Q: What chemical problem does this site on the target, a PAS domain-containing protein from Gammaproteobacteria, pose for a nanobody?

A: Its strands mix greasy groups, including a tryptophan, with positively charged side chains. A binder has to cover the former while accommodating the latter. All structures and binding effects here are inferred by computation rather than measured.

Q: Here is the target: MLFGRKSRAVESAAKDEDLAWRLDAIGQNVATIRFTPDGQILSANPLFLAAVGYSADELVGKHHRIFCDEDYQASAAYVRFWKELASGTPQRGVFKRLRRDGTPVWLEATYFPVKNAEGAVVEVQKIAA

And the starting nanobody: QVQLAETGGGLVQPGGARTLSCAASESISGWPLMGWYRQAPGKPRELVAEIYSDGDTNYGDSLKGRFTISRDNAANTVNLQMNNLAPEDTALYYCNAIVKRGDRYFRYWGQGTQVTVSS

Where do they meet?

A: Numbering runs sequentially along each chain, with no antibody scheme. Binder P32 and L33 in CDR1, Y52 in CDR2, and I98 and Y105 in CDR3 gather around target W106, while binder R107 hydrogen-bonds to its backbone. This design is our reference until a trial improves on it.

Q: How does the pair E50D and R107V change affinity for the target?

A: It probably lowers it sharply. In the reference, binder E50 in CDR2 grazes target R99, and R107 in CDR3 bonds to the backbone of target W106. The variant has no reliable pose. Valine's side chain cannot make that bond, a plausible cost, though the two mutations are not separated.

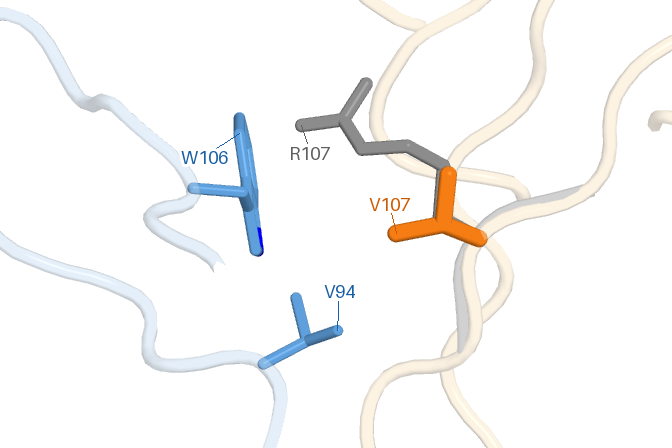
Binder R107V laid onto the reference pose near target V94 and W106, with the old side chain gray, the new one orange and target residues blue. Dashes in these pictures mark polar contacts in a single prediction; the text counts only contacts that most of the models share.

Q: Relative to the reference, would E50R alone be expected to raise or lower binding?

A: Lower it, most likely, and by a lot. A negative side chain beside target R99 becomes positive, so repulsion may contribute, but no dependable pose emerges to check that.

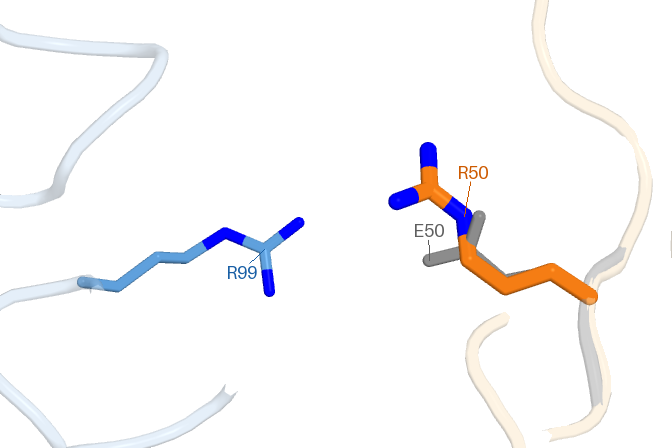
Binder E50R overlaid on the reference pose, with target R99.

Q: Determine whether binding rises after L33I.

A: No, it is predicted to fall steeply. Binder L33 rests against target W106, and the variant cannot be placed with confidence. Isoleucine is just as greasy but branches nearer the backbone, which suggests that shape matters here.

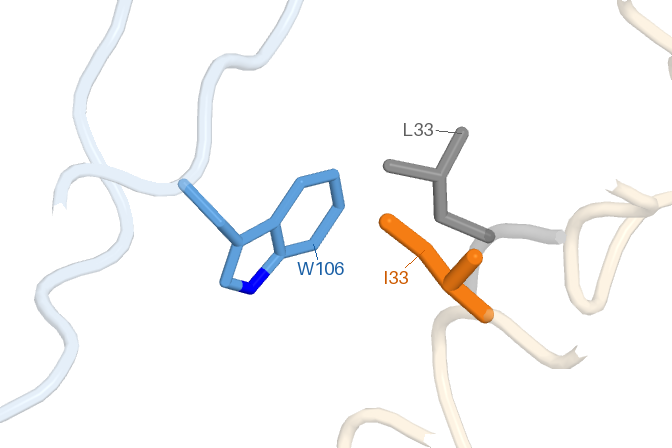
Binder L33I with target W106.

Q: What do P32Y and R107K together do to affinity?

A: They probably reduce it greatly. Binder P32 lies against target W106, and binder R107 bonds to that residue's backbone. Tyrosine is bulkier than proline and frees the loop, while lysine offers a different bonding geometry from arginine. Either could explain why no convincing pose remains.

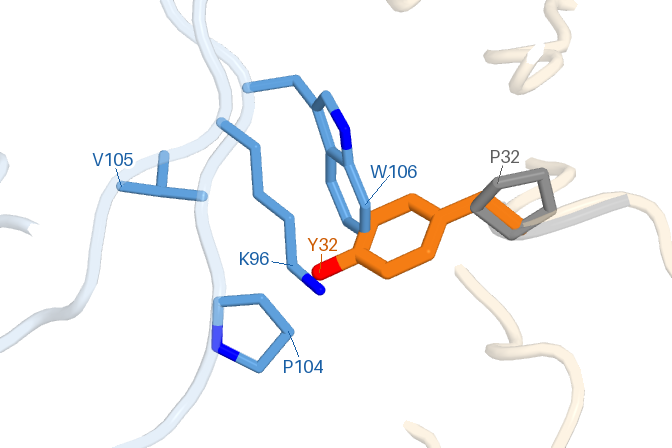
Binder P32Y overlaid on the reference pose, with target K96, P104, V105 and W106.

Q: Would I98L with Y105M be expected to raise or lower binding against the reference?

A: Most likely lower it, by a wide margin. Both binder residues touch target W106, and Y105 also covers target V94 and K96. The new contacts are uncertain. Losing a broad ring may hurt, but so may the altered branching at position 98.

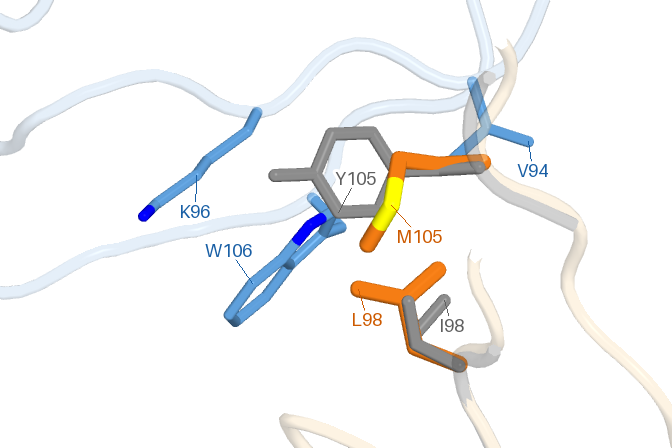
Binder Y105M and I98L overlaid on the reference pose, with target V94, K96 and W106.

Q: Does binding rise after E50R with Y52L?

A: Yes, it is predicted to rise, and this becomes the reference. Binder L52 sits against target P104 and W106, as the tyrosine did, while binder R50 lies close to the like-charged target R99. Since E50R alone fares badly, leucine makes the difference when arginine is present, and repulsion cannot be the whole story. Perhaps the smaller side chain gives arginine room, but the contacts do not settle that, and Y52L is not tested alone.

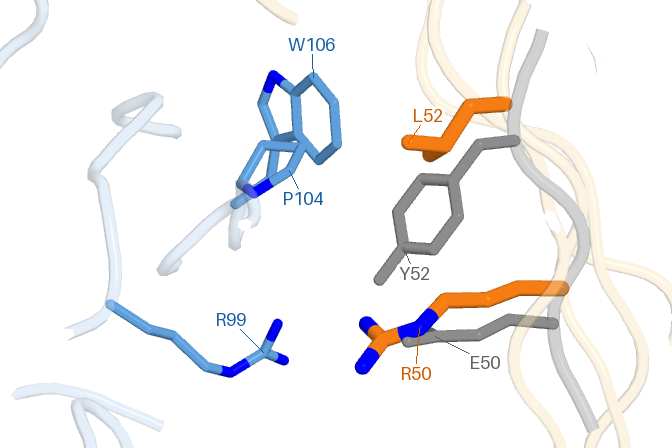
Binder Y52L and E50R with target R99, P104 and W106.

Q: With R50 and L52 carried forward, how does D56G change affinity?

A: It probably lowers it. Neither aspartate nor glycine at this CDR2 position holds a steady contact with the target, so the contacts offer no explanation. Glycine might make the loop floppier.

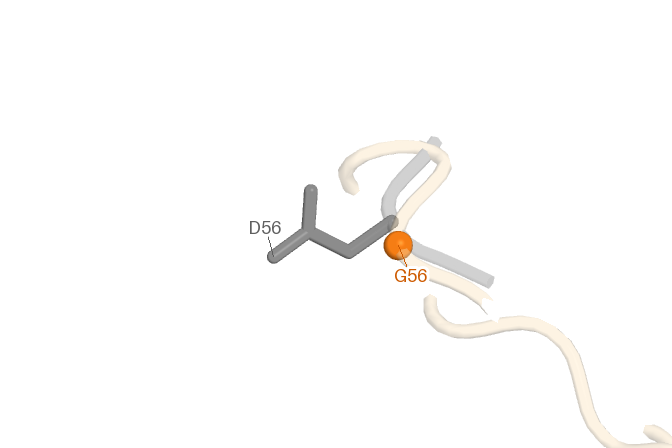
Binder D56G, with no target residue close enough to draw.

Q: Compared with the reference, should W31F raise or lower binding?

A: Neither; predicted binding stays about the same. This CDR1 position makes no lasting target contact with either ring, which may be why the smaller one is tolerated. The reference keeps W31.

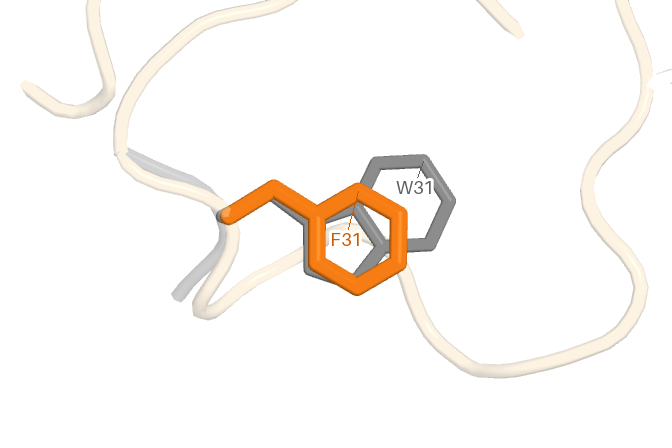
Binder W31F, with no target residue near enough to show.

Q: Determine whether binding rises after Y105W.

A: No, computed binding falls a long way. Binder Y105 spans target V94, K96 and W106, whereas the tryptophan variant finds no reliable pose. Being aromatic is apparently not enough: the larger ring may fit poorly, or the hydroxyl may be missed.

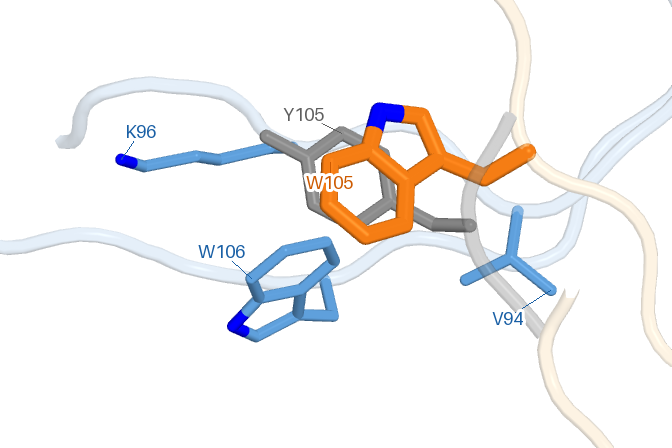
Binder Y105W with target V94, K96 and W106.

Q: How do R50W and R104G change affinity?

A: They probably cut it severely. Binder R50 is near target R99, and binder R104 in CDR3 just brushes target R92. One mutation brings in a rigid, bulky ring and the other removes a side chain. The resulting pose is uncertain, and this trial cannot divide the blame.

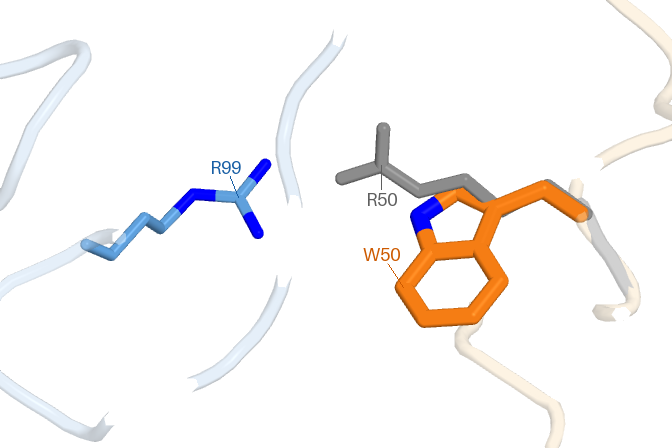
Binder R50W overlaid on the reference pose, with target R99.

Q: Relative to the reference, would R104S with Y105N raise or lower binding?

A: The prediction is much lower binding, with no trustworthy pose. Serine shortens the binder side chain that brushes target R92. Asparagine is small and polar, so it seems a poor substitute for the ring lying across target V94, K96 and W106. Both could contribute.

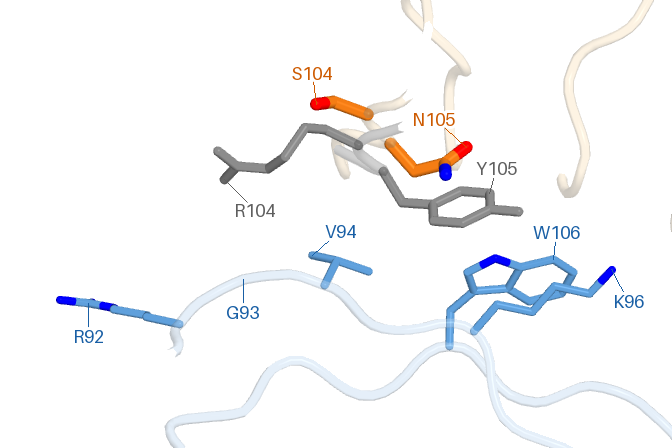
Binder Y105N and R104S overlaid on the reference pose, with target R92, V94, K96 and W106.

Q: Does binding rise after P32V with R50Y?

A: No, it is expected to drop heavily. The binder gives up the proline against target W106 and the arginine near target R99, and its placement becomes unclear. Removing a like charge might sound helpful, but any such benefit does not carry this pair.

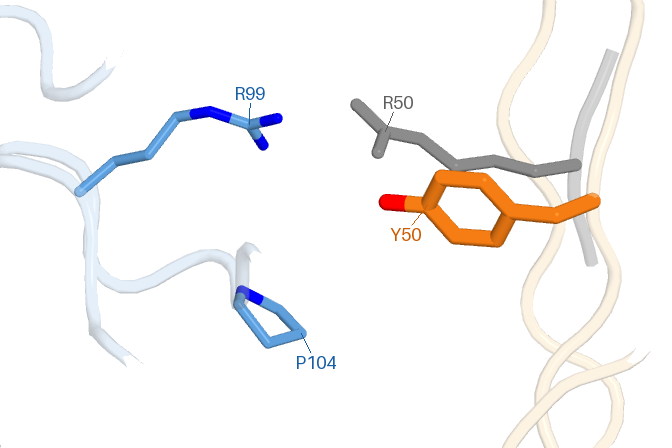
Binder R50Y with target R99 and P104.

Q: How does R104G by itself change affinity?

A: It probably lowers it greatly, leaving no dependable pose. The faint touch between binder R104 and target R92 hardly accounts for so large an effect. One possibility is that glycine loosens CDR3 and unsettles the neighbouring binder Y105.

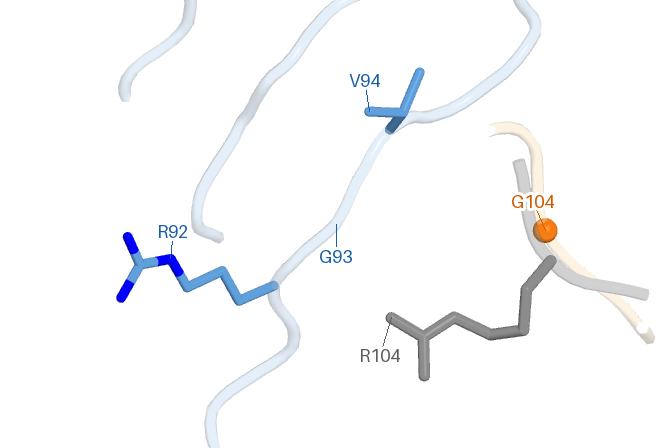
Binder R104G overlaid on the reference pose, with target R92, G93 and V94.

Q: Would L33M be expected to raise or lower binding relative to the reference?

A: Raise it, most likely, and by a lot, so M33 joins the reference. Like leucine, it lies against target W106. Elsewhere, binder R50 gains a hydrogen bond to the backbone of target P104. Flexible, unbranched methionine may settle against the ring better than leucine or isoleucine, letting the rest of the interface adjust.

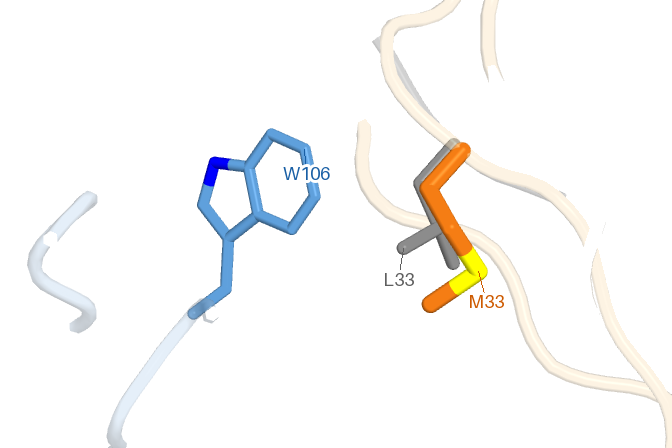
Binder L33M with target W106.

Q: Determine whether binding rises after R50G.

A: No, modelled binding falls sharply. Binder R50 bonds to the backbone of target P104, while glycine makes no steady target contact. That bond and the arginine's reach appear to be worth more than any relief from repulsion by target R99.

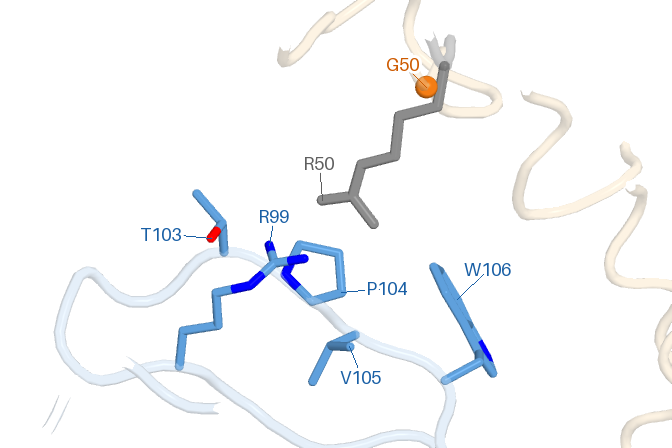
Binder R50G with target R99, T103, P104, V105 and W106.

Q: How do R50P and Y105H change affinity?

A: They probably weaken it drastically, and no reliable pose results. Proline cannot supply arginine's bond to target P104 and may distort the binder's backbone. Histidine offers target V94, K96 and W106 a smaller, more polar ring. Their separate effects are unknown.

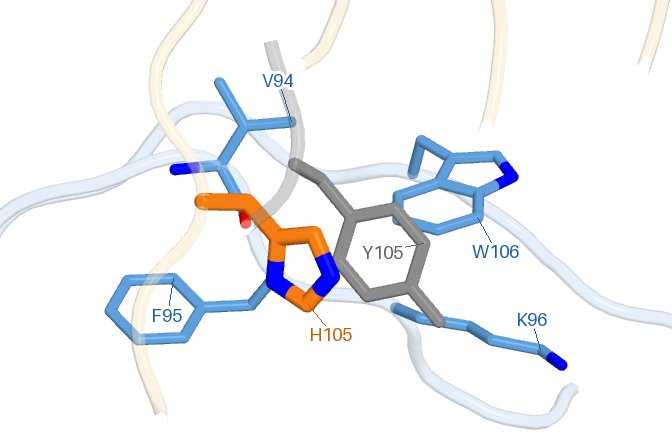
Binder Y105H with target V94, F95, K96 and W106.

Q: Which design comes out best overall?

A: The one carrying L33M, E50R and Y52L. It is predicted to bind far better than the starting nanobody, with moderate confidence in the modelled interface.

Its sequence is: QVQLAETGGGLVQPGGARTLSCAASESISGWPMMGWYRQAPGKPRELVARILSDGDTNYGDSLKGRFTISRDNAANTVNLQMNNLAPEDTALYYCNAIVKRGDRYFRYWGQGTQVTVSS

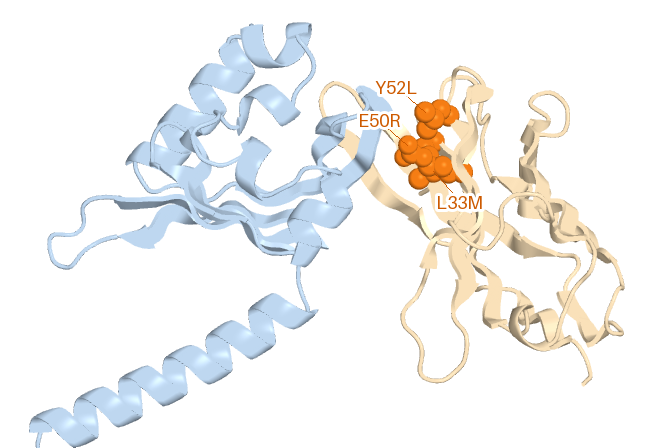
The whole final complex, with the target pale blue, the binder pale orange and the side chains that differ from the start as orange spheres.

Q: What does this target want from a binder?

A: The predictions favor a closely fitted, greasy surround for target W106, made of binder P32, M33, L52, I98 and Y105. They prefer an unbranched, flexible chain at 33, and at 105 a tyrosine that also spans target V94 and K96. Two binder arginines add hydrogen bonds to the target backbone, R107 at W106 and R50 at P104, although R50 is favored with leucine at 52 and not with tyrosine. The case for binder P32, I98 and R107 is less direct, since they change only in paired mutations.

On the binder, the predictions argue against isoleucine at 33, tryptophan at 105 and glycine at 50, 56 or 104, even where the original side chain makes little contact. They also favor keeping R50 once its backbone bond is in place, despite the like charge nearby.